Substitutions in a minibinder against a DUF2063 protein

The target was a DUF2063 domain-containing protein from Phyllobacteriaceae.

Target sequence: MTSTAAAPTHADTGGVTPSPGAAAETVAARLDQRVAALDGTPHELFARLYRCSTVHWVERLSGQPDADMVFRLIPHFFALYEERVGAVIAGRSSCPAHWKPYFDACRSPHWRHRPADAWRIVIAGVHAHTTIDLRDAIVRTAADHRLAHGRLPDLDAFETLMFGSVCDRSFAEAAVAFCDHNRQTGGPLLGSRLAAQSPNGLIAVWGGWLRAWRRSAWADARARIACAHGPT

Starting binder: MKELSELTKEEIIDELKKADSGRFLYVLAIVAYNYTANEEIKKILDEILEKIDELTPSGDYGAVTEEELDELKKKYQKLKNL

Predicted complex (target, then binder):
């Protein structure tokens, strides 16, 4: 494994560092492009939910006084998706272990007409991204902050924002937008089945699972930060 | 909650018992299917998922009745007796 496989620097504008909010908005735009490029493939399903989540996150964080840490997280979180999913789709990398259930589900020849197969794709993607990818994104964000400012960020404040009502509302809005898209397009059989589900029903079922996954990622990230950098 | 890959057959069955709606059972069955290595469990979960889709031609998994939910739960209770 190489320690220096860099994210492409082509997205950086030479000599000008965008604000954390502007960088996060650029990720939302890149996810729009990703969804369009994946249209008609099983990979569109997770990409669209991820786009919905990012767009609503950015919108809800705008104007929040402590938002910068999540705005800084968002590009790292997306870079991990590109490294671990985008590069694999393009044939440039092998599949990481935690994304294997997702890629296994995407190989189903029935994903267009078997609702269970389409649900497997979406749920496996959310799990992979909200556990190990989220953990790694938090670690990268803290490390960048320490490099830029000479100290770790306030991890308690970061945690409060990550698990507060702004993020909860963003996830609820993302679920609604995802379900509305599936209702409106009528695409694969999954589209009609997703459109029939209440967004509040999905959120109620998911609340425990998603929060537990994100909490586990946070705890692991915090332990790794402490081990590498010492207490804050 | 334990990591999904660490759940035993008995733990999966116990989580499925908690389902109080067709939506909850469906999502739990998907999660269990994705992360169990036990092929006998995968087969039963796939049957549960197929049955819920058959019972809900509208696509609304909340339309599964209590009686239908109880029948579905009996399928995985049979697994405990093996």

All structures here were computed, and the changes in binding are predictions that no experiment has checked.

Round 1 put isoleucine in place of the binder's Met1 and aspartate in place of its Glu50, in helix 3. The variant was predicted to bind far more tightly and became the running best. Position 1 had no steady target contact with either side chain, and the shorter Asp50 kept the salt bridge to target Arg114. The contacts did not explain the gain, and neither substitution could be credited alone.

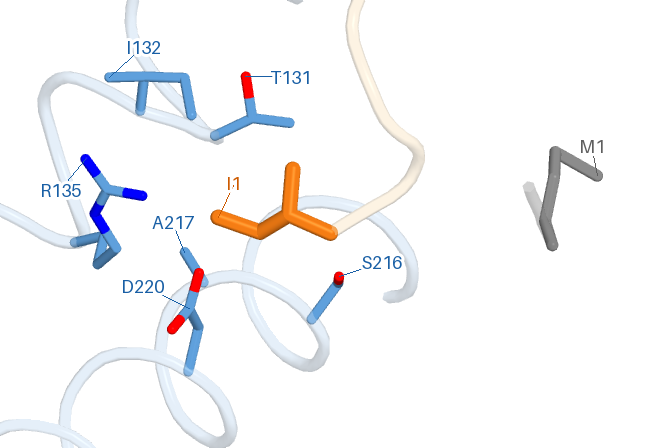
Isoleucine (orange) in place of Met1 (gray, overlaid on the new pose), with target Thr131 and Ile132 in blue. Each close-up shows one of several predicted models, with close polar atoms joined by dashes; the text counts only contacts that most of the models share.

Round 2 placed glutamate in place of Arg23 and aspartate in place of Asn34, both in binder helix 2. Predicted binding was far weaker. Arg23 had rested against target Gly201, and Asn34 had hydrogen-bonded to the backbone and side chain of target Arg120. The variant could not be placed reliably. Aspartate lacks the amide that donates a hydrogen bond to backbone, but either substitution could have been responsible.

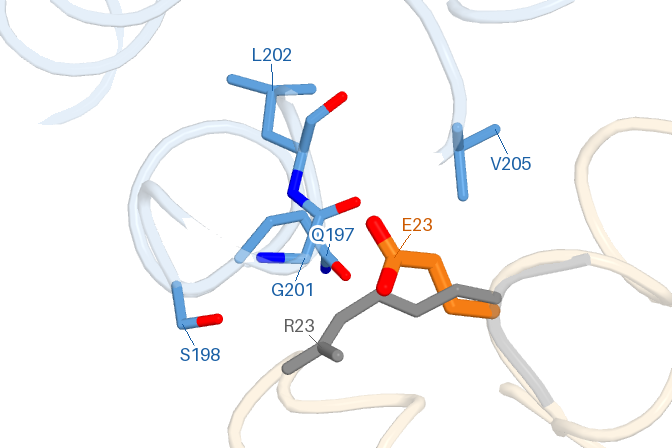
Glutamate in place of Arg23, overlaid on the earlier pose beside target Gln197 and Gly201.

With glutamine in place of Tyr26 in helix 2, the round 3 binder was predicted to bind far more weakly. Tyrosine had hydrogen-bonded to the backbone of target Ala116 and lain against both Ala116 and Trp119. No dependable complex emerged with glutamine, which can form hydrogen bonds but probably lacked the ring's reach and flat surface.

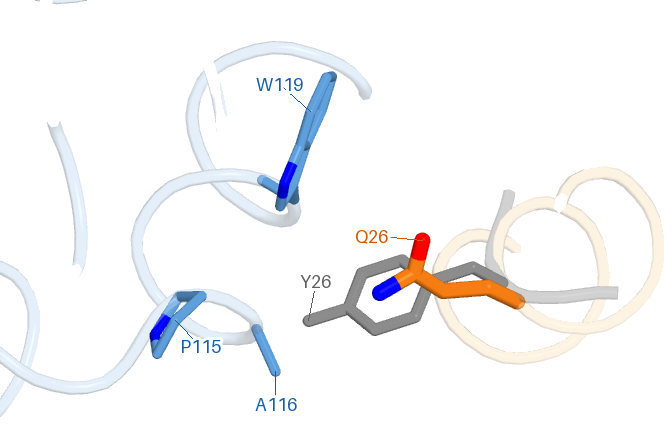
Glutamine in place of Tyr26, overlaid on the earlier pose beside target Ala116 and Trp119.

Round 4 tried glutamate in place of Gly59, in a binder loop, and modeled binding weakened greatly. Glycine's backbone hydrogen bond to target Gln197 gave way to glancing contact with Arg193 and Gln197. Elsewhere, binder Ile30 lost its packing against target Ala116, as did binder Asp53 against target Pro115. The loop may have needed glycine's backbone freedom.

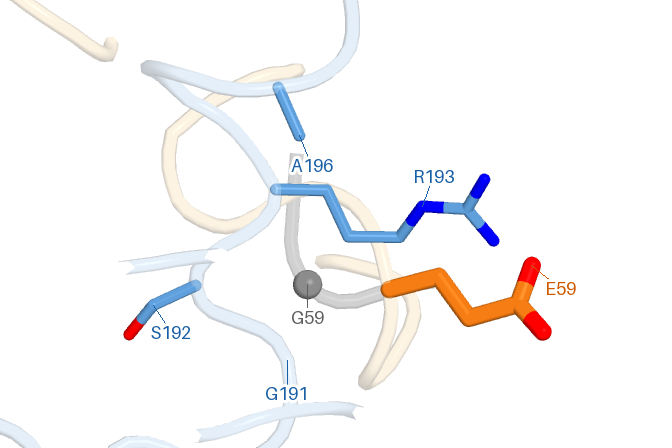
Glutamate in place of Gly59, near target Arg193 and Ala196.

Round 5 combined lysine in place of Ile13, in helix 1, with arginine in place of Ile30, in helix 2. This binder was predicted to bind far more weakly. Ile13 had made no steady target contact, whereas Ile30 had nestled among target Ala116, Trp119, Arg120 and Ile123. The variant had no reliable bound position. A long, positive side chain probably fitted that patch poorly, although Lys13 might also have disturbed the binder's fold.

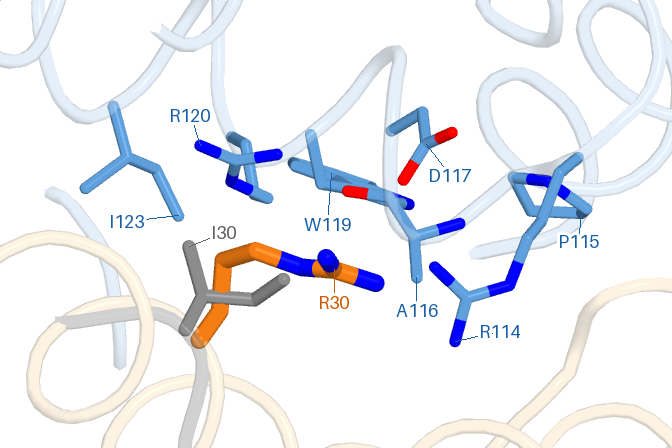
Arginine in place of Ile30, overlaid on the earlier pose beside target Trp119, Arg120 and Ile123.

Alanine in place of Val27, in helix 2, left predicted binding about the same in round 6 and was not kept. Alanine retained valine's contacts with target Val205 and Trp209 and added Trp206. Binder Ile30 also reached target Trp206 and binder Tyr61 reached target Leu202, but binder Asp53 lost its salt bridge to target Arg193. These shifts may have canceled out.

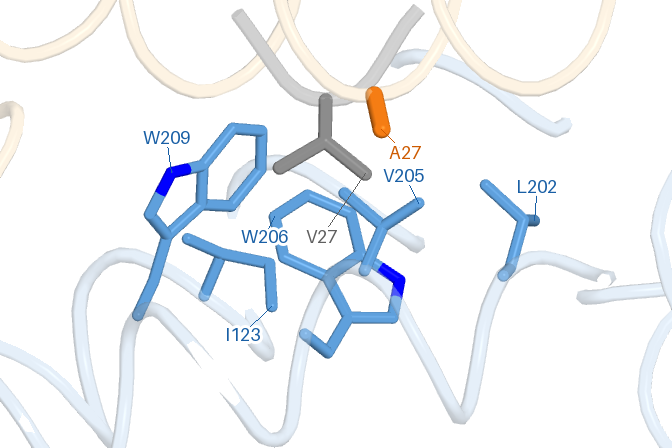
Alanine in place of Val27, near target Val205, Trp206 and Trp209.

Round 7 introduced alanine in place of Leu28, also in helix 2. Predicted to bind more tightly, this became the running best. Leucine had leaned on target Trp209, which alanine only grazed, while binder Val31 gained contact with target Trp213. Removing bulk may have let the helix settle better against these tryptophans.

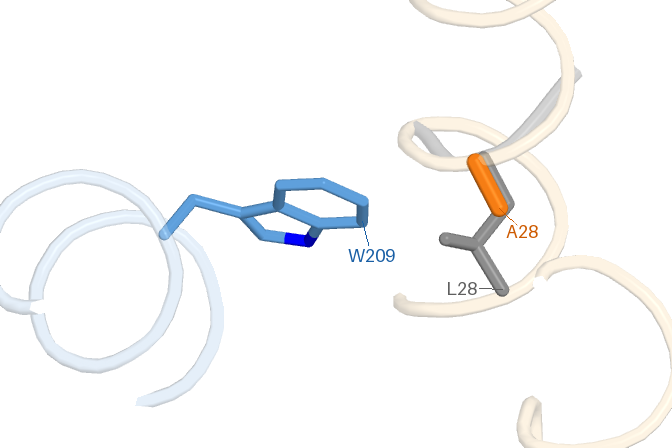
Alanine in place of Leu28, beside target Trp209.

In round 8, serine in place of Asn34 came with aspartate in place of the binder's loop residue Ser58, and predicted binding fell sharply. Ser34 lost the hydrogen bonds to target Arg120 and only brushed Pro101 and Ala124. Position 58 stayed at the fringe, near target Ala196 and now Arg193. The lost hydrogen bonds looked the likelier cause.

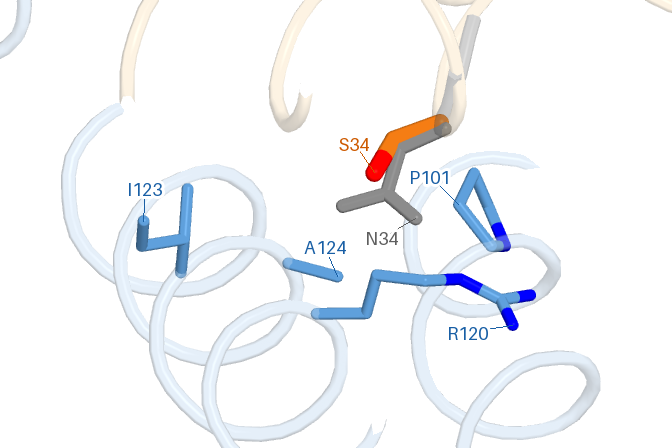
Serine in place of Asn34, near target Pro101, Arg120 and Ala124.

Round 9 used methionine in place of Ile1 and aspartate in place of Val27. The resulting binder was expected to bind far more weakly. In the running best, Ile1 now touched target Thr131, and Val27 sat against target Val205 and Trp209. The variant gave no trustworthy complex. Burying a charge against those nonpolar residues was plausibly costly, though the two substitutions were not separated.

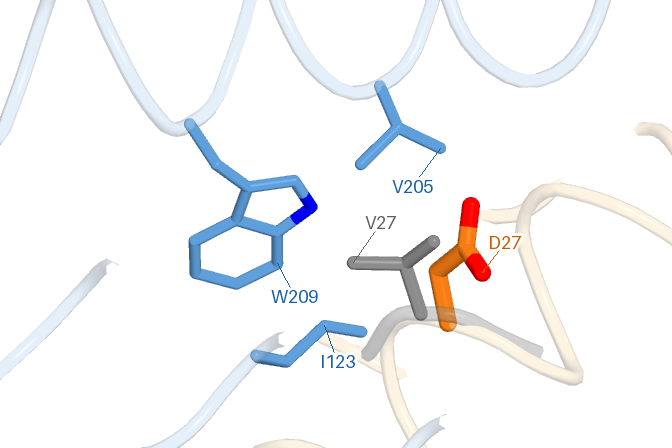
Aspartate in place of Val27, near target Ile123, Val205 and Trp209.

Round 10 tested aspartate in place of Ser58 alone. Predicted binding was essentially unchanged, and the running best stood. Both side chains only skimmed target Ala196, although binder Leu4 and Asn34 gained packing against target His127 and Arg120, respectively. This pointed to Ser34 as the main liability in round 8.

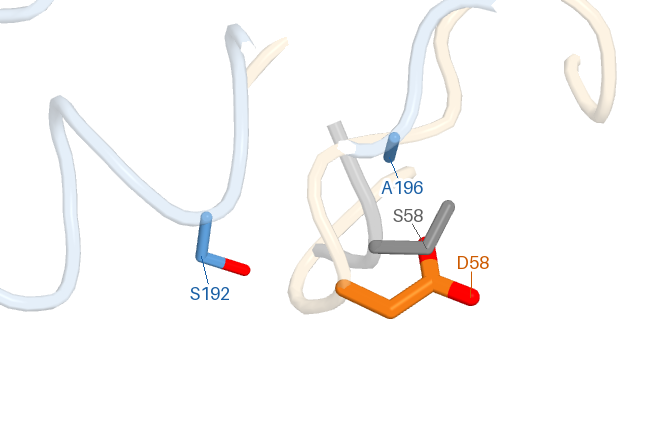
Aspartate in place of Ser58, near target Ser192 and Ala196.

Alanine in place of the binder's Ile30, in round 11, was predicted to weaken binding greatly. Isoleucine had filled the space among target Ala116, Trp119, Arg120 and Ile123, and without it the binder's placement became uncertain. Together with round 5, this suggested a need for both bulk and nonpolar character here.

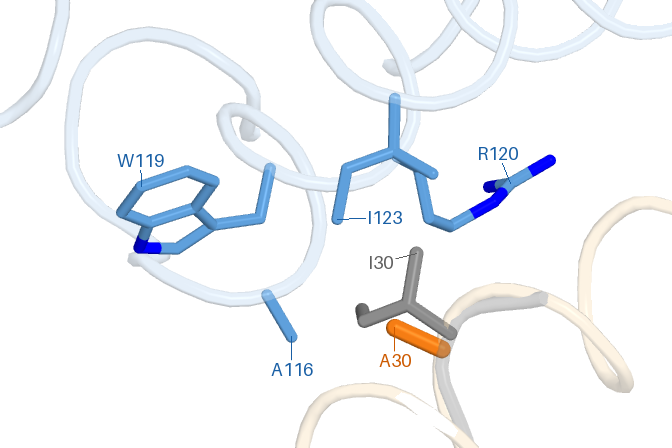
Alanine in place of Ile30, overlaid on the earlier pose beside target Ala116, Trp119 and Ile123.

Round 12 put tyrosine in place of Gly59, and the binder was predicted to bind far more weakly. In this running best, glycine lightly touched target Arg193, Ala196 and Gln197, whereas tyrosine grazed only Ala196. Binder Val31 lost target Trp213, while binder Leu4 and Asn34 gained packing. Poor results from two such different side chains suggested that the loop depended on glycine's small size or flexibility.

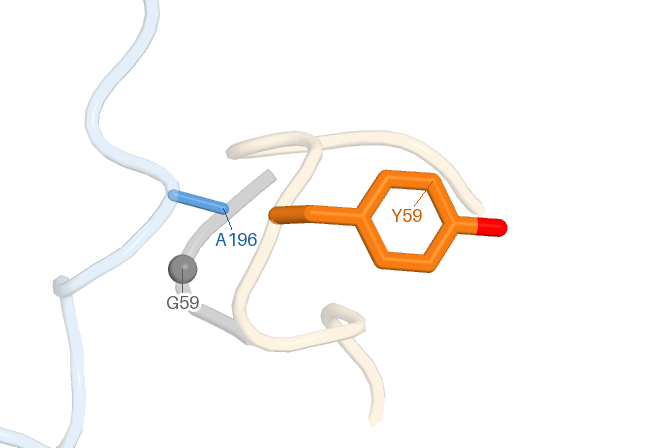
Tyrosine in place of Gly59 near target Ala196, with the old binder overlaid on the new pose.

Histidine in place of Arg23 made little predicted difference in round 13 and was not carried forward. Arginine's packing against target Gly201 became faint contact with Gln197, Ser198, Gly201 and Val205, and binder Val31 lost target Trp213. Arginine itself therefore seemed dispensable at this position.

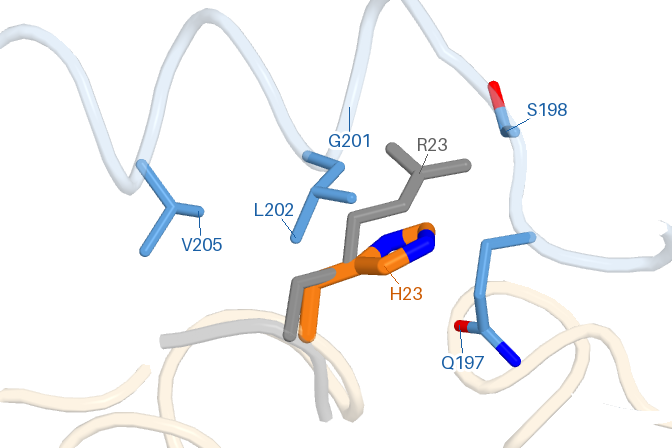
Histidine in place of Arg23, near target Gln197, Gly201 and Val205.

Round 14 tried tyrosine in place of Asp60 in the binder's loop. Modeled binding stayed about level, so aspartate remained. Asp60 had no steady target contact, and tyrosine merely brushed target Ala196, Gln197 and Ser198. Binder Ile1 and Asn34 gained packing against target Ala217 and Arg120, perhaps offsetting what binder Val27 and Val31 lost with target Trp209 and Trp213.

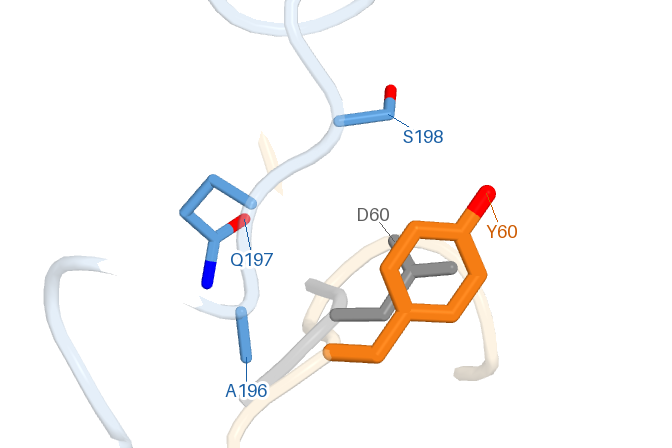
Tyrosine in place of Asp60, near target Ala196, Gln197 and Ser198.

With methionine in place of Asp60, the round 15 binder was predicted to bind more weakly. Methionine settled against target Ala196, where aspartate had made no steady contact. The contacts did not account for the decline, a reminder that an added contact need not help.

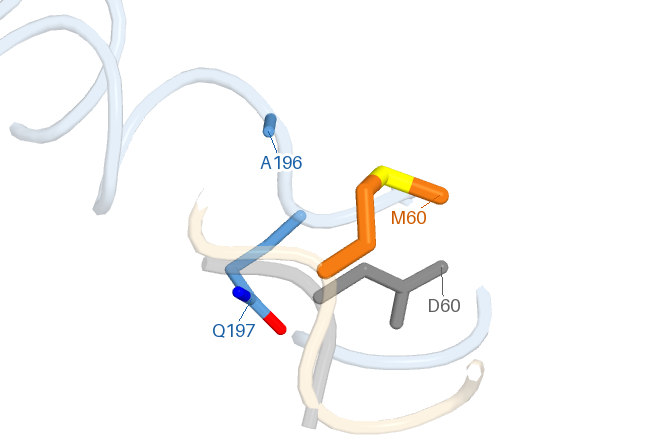
Methionine in place of Asp60, near target Ala196 and Gln197.

Round 16 placed valine in place of the binder's Asn34, giving far weaker predicted binding. Valine rested against target Ala124 but made no hydrogen bonds to Arg120. Binder Tyr35 and Tyr61 also lost packing against target Pro101 and Gln197, respectively. Apparently neither a short hydroxyl nor a nonpolar branch could stand in for asparagine's amide.

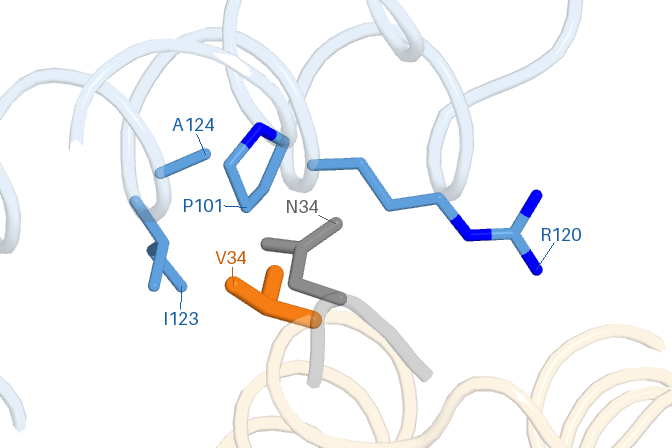
Valine in place of Asn34, near target Pro101, Arg120 and Ala124.

Round 17 introduced asparagine in place of Ile1, at the binder's amino terminus. The variant was predicted to bind more tightly and became the running best. Asn1 gave up isoleucine's contact with target Thr131, while binder Leu4 and Asn34 gained packing against target His127 and Arg120. Those same gains had appeared without improvement in rounds 10 and 12, so the cause remained unclear.

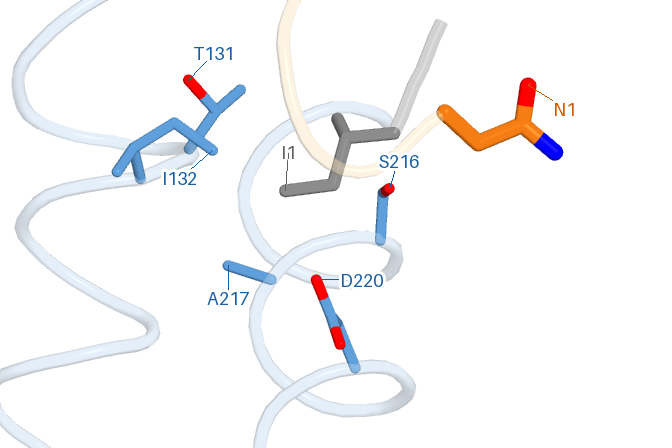
Asparagine in place of Ile1, near target Thr131, Ile132 and Ala217.

The best design overall carried asparagine in place of Met1, alanine in place of Leu28 and aspartate in place of Glu50. It was predicted to bind far more tightly than the starting binder, through a confidently modeled interface.

Final binder: NKELSELTKEEIIDELKKADSGRFLYVAAIVAYNYTANEEIKKILDEILDKIDELTPSGDYGAVTEEELDELKKKYQKLKNL

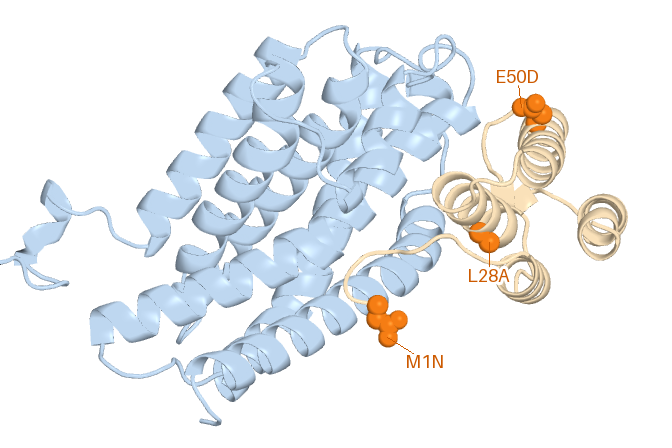
The final complex, with the target pale blue, the binder pale orange and the substituted side chains as orange spheres.

The predictions favored a binder whose helix 2 carried the core of the interface. That meant an aromatic hydrogen-bond donor at position 26 for target Ala116 and Trp119, a bulky nonpolar residue at 30 reaching target Ile123, and asparagine at 34 to hydrogen-bond with target Arg120. Small nonpolar side chains suited the target surface of Val205, Trp209 and Trp213: valine or alanine at binder position 27, alanine at 28 and the unvaried valine at 31. In the favored design, binder Asp46, Asp50 and Asp53 supplied negative charge for target Arg114 and Arg193, and binder Tyr35 hydrogen-bonded to target His127, though none of these was tested alone.

At the binder's edges, the predictions preferred asparagine to isoleucine at position 1 and tolerated histidine at 23, aspartate at 58 and tyrosine at 60. They argued against methionine at 60, replacing Gly59, shrinking Ile30, losing the ring of Tyr26 or the amide of Asn34 and, less certainly, placing a charge at 27 or 30.